Target, a PBP-family phospholipid-binding protein from Gammaproteobacteria: MRLTSPAFDDGETIPARYTPVNHNELPPLEFREVPAQARSLAVVIEDQDSPLGAEVTHWLAWNIPPETGHLDASALPEGVRLGTDSFGEVGYTGPNPPEGRHHYRFRVLALDGELALAEGATRSEFNRAVDGRILAEAELTGVYENYIDEAGGEGAPGDE

Starting design, an 82-residue minibinder: NEMEEIRKKLEEAKDELLEKDYEKLKKRVEKMLKGVESIDPDKIEEEERKNMILARKWHVINMIKIYRKRRKKLKKEREERQ

Modelled complex:
Amino acid sequence: MRLTSPAFDDGETIPARYTPVNHNELPPLEFREVPAQARSLAVVIEDQDSPLGAEVTHWLAWNIPPETGHLDASALPEGVRLGTDSFGEVGYTGPNPPEGRHHYRFRVLALDGELALAEGATRSEFNRAVDGRILAEAELTGVYENYIDEAGGEGAPGDE
Amino acid sequence: NEMEEIRKKLEEAKDELLEKDYEKLKKRVEKMLKGVESIDPDKIEEEERKNMILARKWHVINMIKIYRKRRKKLKKEREERQ
């Protein structure tokens, strides 16, 4: 199973359009080579460089049809449910690292069935629901750093 | 507590931000704080609850930093056009 994005390559910068200070849209995702036994897909987006480990959740989605090849913010398939991220949103919150360059892990899980979880479920509820049900997993890493592009727009700190 | 600290940080920043940015962030902060308090304790592990509070604190602090830079940049651009 493979997870890619047309918006950025594995290990490369997530475009600023997908961050909270801009449009805060889910980056487009593509799923390939999904196991034939998969009954649903789930996606988790998490910050790998949080001091709290992988538990800072930026997006949580499940009951994605296993035949889904392309997923983006404009057209979620019918039946997809969204969890509550670490920021209190039922939906996507893009990268906003407090310092330095953070690595954001996009994970797709192929599951042996659909989850009986209500919209807005917590990461803890999701983790319990998927336990023992994962057939395959793939990941894509994006990076982001606030203030990484200093061309022209940032100015010297003392410019008042 | 951590949630009250988040509110305090925002109020301390009020005069440093464009009014529209402050009002937008204030609304987001209140939604964030209510969201955690309303979660049934049986539906969330204690570690996840701590992580949510810290993640929200850092998000707010960083948004304040970005909005301060936005106001400073706008002021500089206006002065350069005069």

The site consisted mostly of target loops, with hydrophobic side chains (P20, V21, L52, F87, P98) beside polar ones (S86, E89, N96), and a helix beginning at R123. The binder initially lay across it with helix 3, while helix 2 reached target F87 and E89 and the connecting loop met the target around T122. All structures and binding outcomes here were computed, and none was measured.

As a variant of the starting design, N1S/K31R/M32R was predicted to be a far weaker binder. No reliable pose emerged. Binder N1 had made no lasting contact, K31 had formed a salt bridge with target E89, and M32 had rested on target F87. A charged side chain may have suited that aromatic surface poorly, though the mutations were not separated.

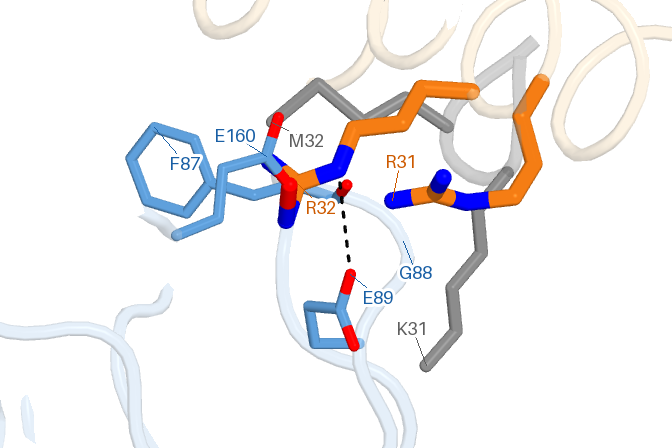
Binder mutations M32R and K31R, with old side chains in gray, new ones in orange, and target F87, G88 and E89 in blue. These views use one predicted model apiece and draw its polar contacts as dashes; the discussion ignores those that don't recur across predictions.

Judged against the starting design, the E48Y/M63K variant's modelled hold was far looser. Binder E48 had hydrogen-bonded to the backbone of target R123 and S124, at a helix start, where a carboxylate is generally welcome. Binder M63 had covered target P20 and V21. Losing the carboxylate or putting a charge on that nonpolar patch could each explain why the variant could not be placed with confidence.

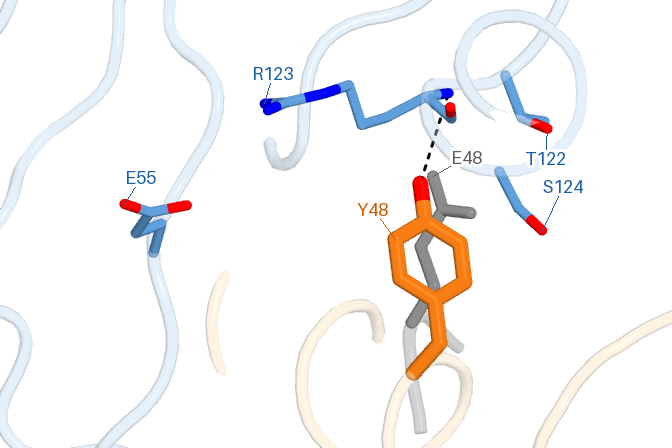
Binder E48Y beside target T122, R123 and S124.

What E47L/A55E/K76R produced was essentially unaltered predicted binding, and it was not kept. Binder A55 had sat against target F87. In a shifted pose, the larger glutamate hydrogen-bonded to target S50 and touched target L52 and V56. Binder positions 47 and 76 stayed marginal. New hydrogen bonds to target P20 and N22 may have offset those lost from the binder loop.

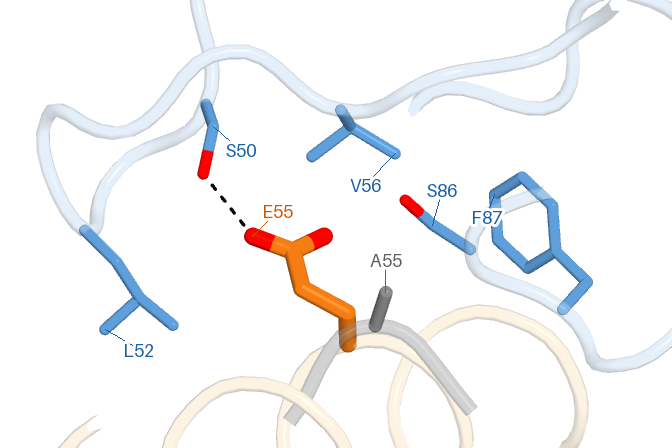
Binder A55E among target S50, L52, V56 and F87.

The binder was changed by I44T/I66A, and predicted binding was impaired. Binder A66 still touched target V21, but alanine offers less hydrophobic surface, a plausible cost. Binder T44 also lost the isoleucine's faint contact with target T122 and S124, and the loop's backbone hydrogen bonds to both disappeared.

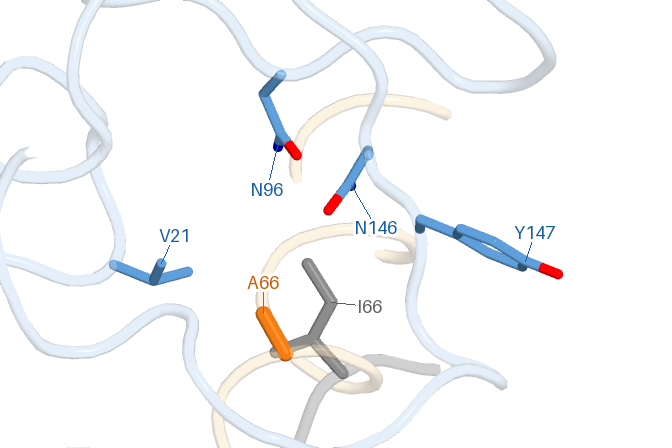
Binder I66A near target V21, N96 and N146.

As a variant of the starting design, K43R/N62K was computed to be about equally effective, and it was set aside. Binder R43 added a salt bridge to target E125. Binder K62 exchanged hydrogen bonds with target N96 and P97 for one to the P98 backbone and a salt bridge with D149. The added charge pairs brought no net benefit, perhaps because hydrogen bonds were given up alongside them.

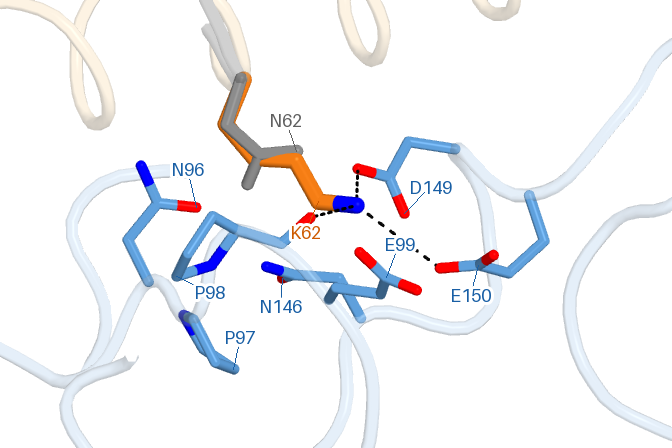
Binder N62K with target N96, P98, N146 and D149.

Judged against the starting design, the K43E/H59Y variant's predicted hold was much looser. Its pose was uncertain, leaving only the old contacts as clues. Binder K43 had lain against target E125, which might repel a glutamate. Binder H59 had fitted among target P20, F87 and N96, hydrogen-bonding to the last, in a space possibly too small for tyrosine.

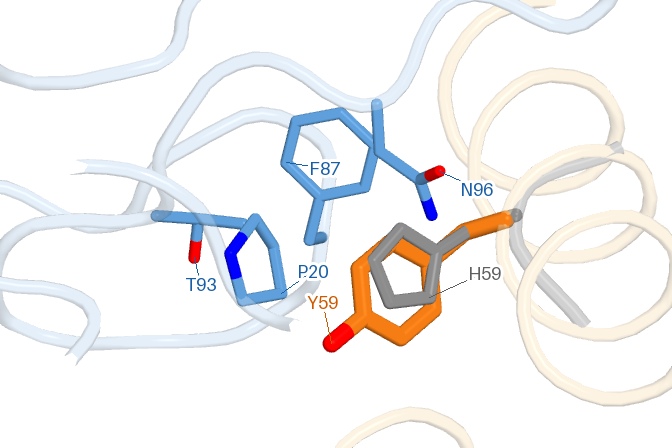
Binder H59Y among target P20, F87, T93 and N96.

What I44V/K65Q/E79A produced was weaker computed binding. Binder positions 65 and 79 had no persistent contact before or after, and V44 lost a light touch on target T122 and S124. The loop's backbone hydrogen bonds went too, but they had also gone in E47L/A55E/K76R without a net penalty, so the contacts did not fully explain the decline.

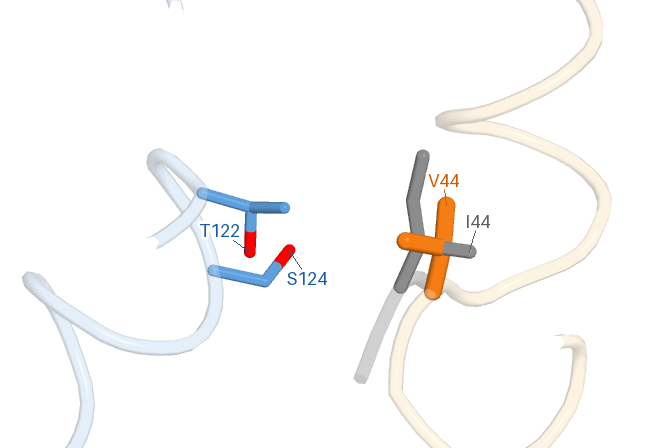
Binder I44V with target T122 and S124.

The binder was changed by M52K/K69R/K76N, and a large predicted impairment followed. No dependable pose was found. Binder M52 had leaned on target S86, whereas K69 had only grazed target Y147 and K76 had no steady partner. That made the new charge at binder position 52 the likeliest cause, though an unproven one.

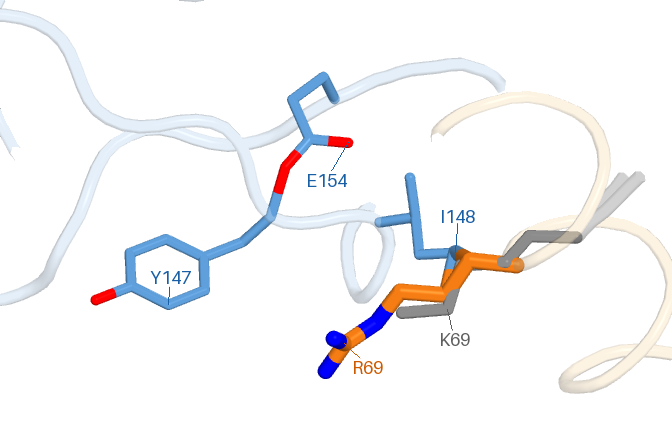
Binder K69R near target Y147, I148 and E154.

As a variant of the starting design, K31R/I53L was predicted to be a stronger binder, and it became the best design so far. Binder R31 preserved the salt bridge with target E89, L53 made no steady contact, and I66 gained packing against target N146. Arginine may have paired better with the carboxylate, or leucine may have settled helix 3. Either way, K31R alone now seemed unlikely to explain the first variant's decline.

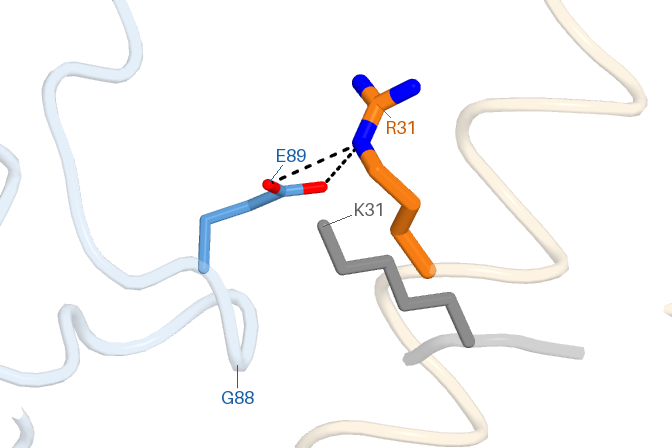
Binder K31R beside target G88 and E89.

Judged against the best design so far, the M3I/E45D variant's modelled hold was looser. Binder E45 had made a backbone hydrogen bond to target S124 and a salt bridge with target R128. Aspartate kept neither, perhaps for lack of reach, and binder K43 and E48 lost contacts nearby. Binder position 3, in helix 1, stayed out of the interface.

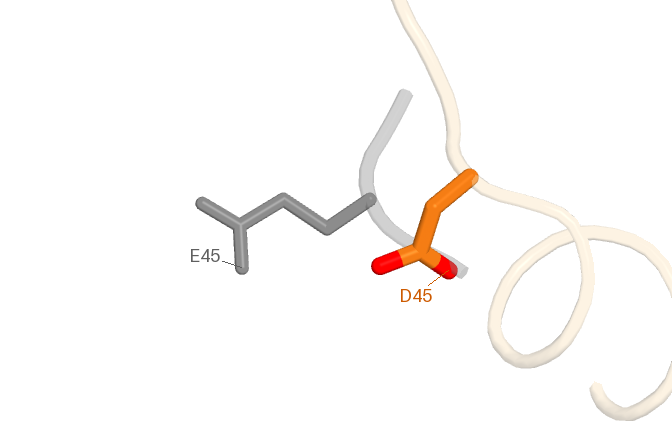
Binder E45D, with the earlier binder superimposed on the new pose.

What M32G/N62T/R70K produced was far tighter predicted binding, and all three mutations were carried forward. Binder T62 stayed against target N96 and P98 but lost the hydrogen bond to P97. Binder G32, like the methionine just before it, only brushed target F87 to E89, and K70 gave up contact with target G152. The gains lay elsewhere: binder R56 engaged the target's F87 backbone and E89 carboxylate, and binder I66 reached target I148. Smaller side chains may have let the helices seat better, even as the loop lost its backbone hydrogen bonds, but no single mutation could be credited.

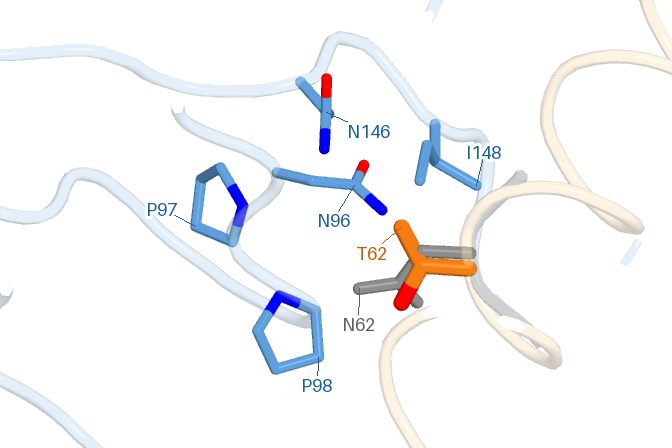
Binder N62T with target N96, P97 and P98.

The binder was changed by N51F/R56W/K76R, and computed binding was impaired. Binder F51 spread over target L52, A54, V56 and S86, while R76 found no partner. Binder W56 retained the hydrogen bond to target F87 but could not form the salt bridge with E89. Binder I39, H59 and M63 each lost some packing, suggesting that the bulky rings gained local contact at the expense of overall fit.

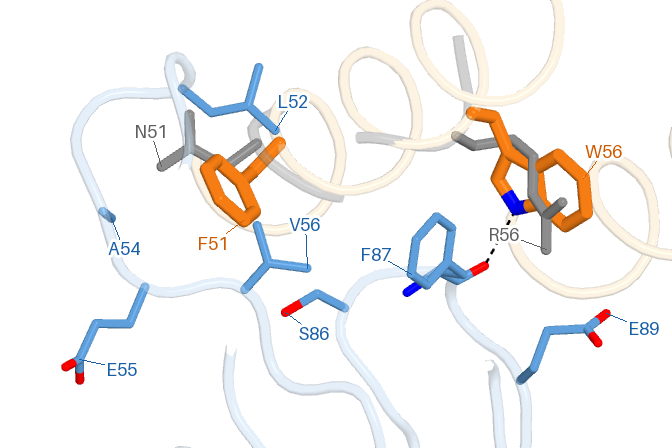
Binder N51F and R56W near target L52, S86, F87 and E89.

As a variant of the best design so far, K65R/K76R was predicted to bind about equally well, and it was not adopted. Binder position 65 traded packing on target I148 for a glancing contact with P98, and binder R76 only skimmed target A151 and G152. These charge-preserving swaps at the edge of the site apparently mattered little.

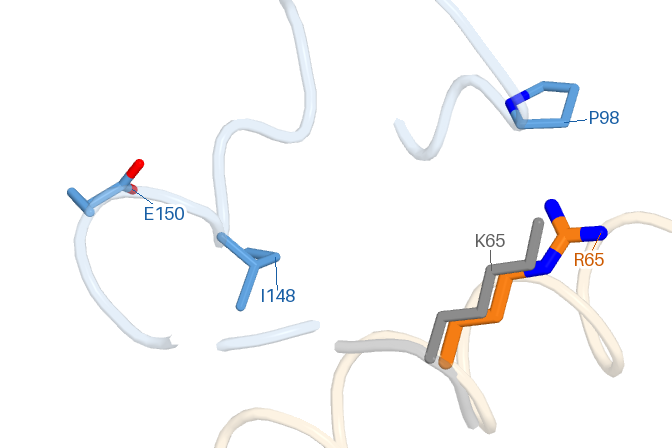
Binder K65R near target P98, I148 and E150.

Judged against the best design so far, the R31E/R56A variant's expected hold was neither firmer nor looser, and the arginines stayed. Both salt bridges to target E89 vanished, binder E31 sat close to that like charge, and binder A56 scarcely reached target F87. New hydrogen bonds from the binder's G32 backbone to target E89 and from binder H59 to target N96 may have compensated. The salt bridges thus appeared dispensable in this background.

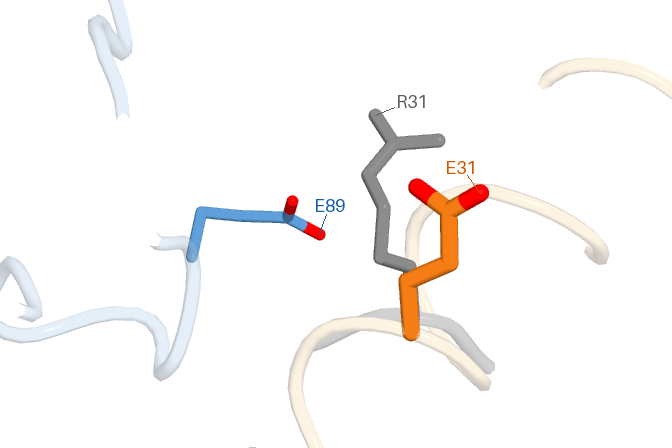
Binder R31E beside target E89.

What R28Q/K69Q produced was tighter predicted binding, and both mutations were kept. Binder Q28 surrendered a salt bridge with target E89. Binder Q69 maintained the hydrogen bond to the target's Y147 backbone, added one to the D149 backbone, and lay against I148 and D149. An amide can both donate and accept hydrogen bonds, which probably suited this stretch of backbone, although Q28 may also have contributed.

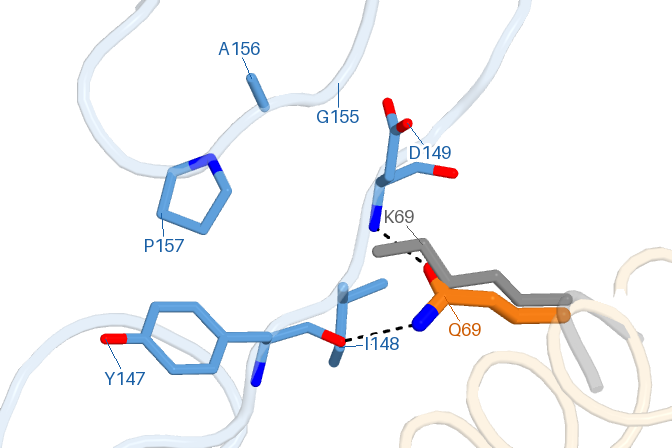
Binder K69Q along target Y147, I148 and D149.

The best design overall carried R28Q/K31R/M32G/I53L/N62T/K69Q/R70K and was predicted to bind far better than the start, with a confidently modelled interface.

Final sequence: NEMEEIRKKLEEAKDELLEKDYEKLKKQVERGLKGVESIDPDKIEEEERKNMLLARKWHVITMIKIYRQKRKKLKKEREERQ

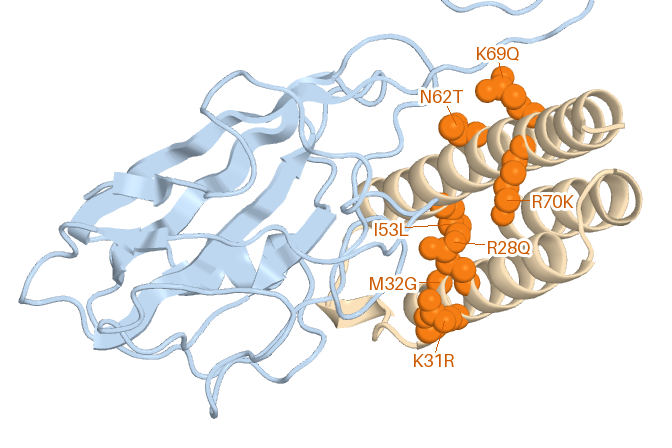
The final complex, with the target in pale blue, the binder in pale orange, and side chains that differ from the start as orange spheres.

The predictions favored an interface carried by binder helix 3. Its hydrophobic contacts placed M52 on target S86, L54 on target L52, A55 on target F87, M63 on target P20 and V21, and I66 on target V21 and I148. Its polar contacts came from a carboxylate at 48 for target S124, histidine at 59 and a compact threonine at 62 around target N96, and an amide at 69 for the target's Y147 and D149 backbone. Outside that helix, the favored binder had glycine at 32 and I39 against target T122. Binder arginines 31 and 56 paired with target E89, but extra salt bridges were no dependable route to better predicted binding.

The predictions disfavored variants with positive charges at binder positions 32, 52 or 63, large aromatics at 48, 59 or 51 and 56 together, or shorter side chains at 44, 45 or 66. Every variant combined mutations, so these preferences remained inferences at any single position.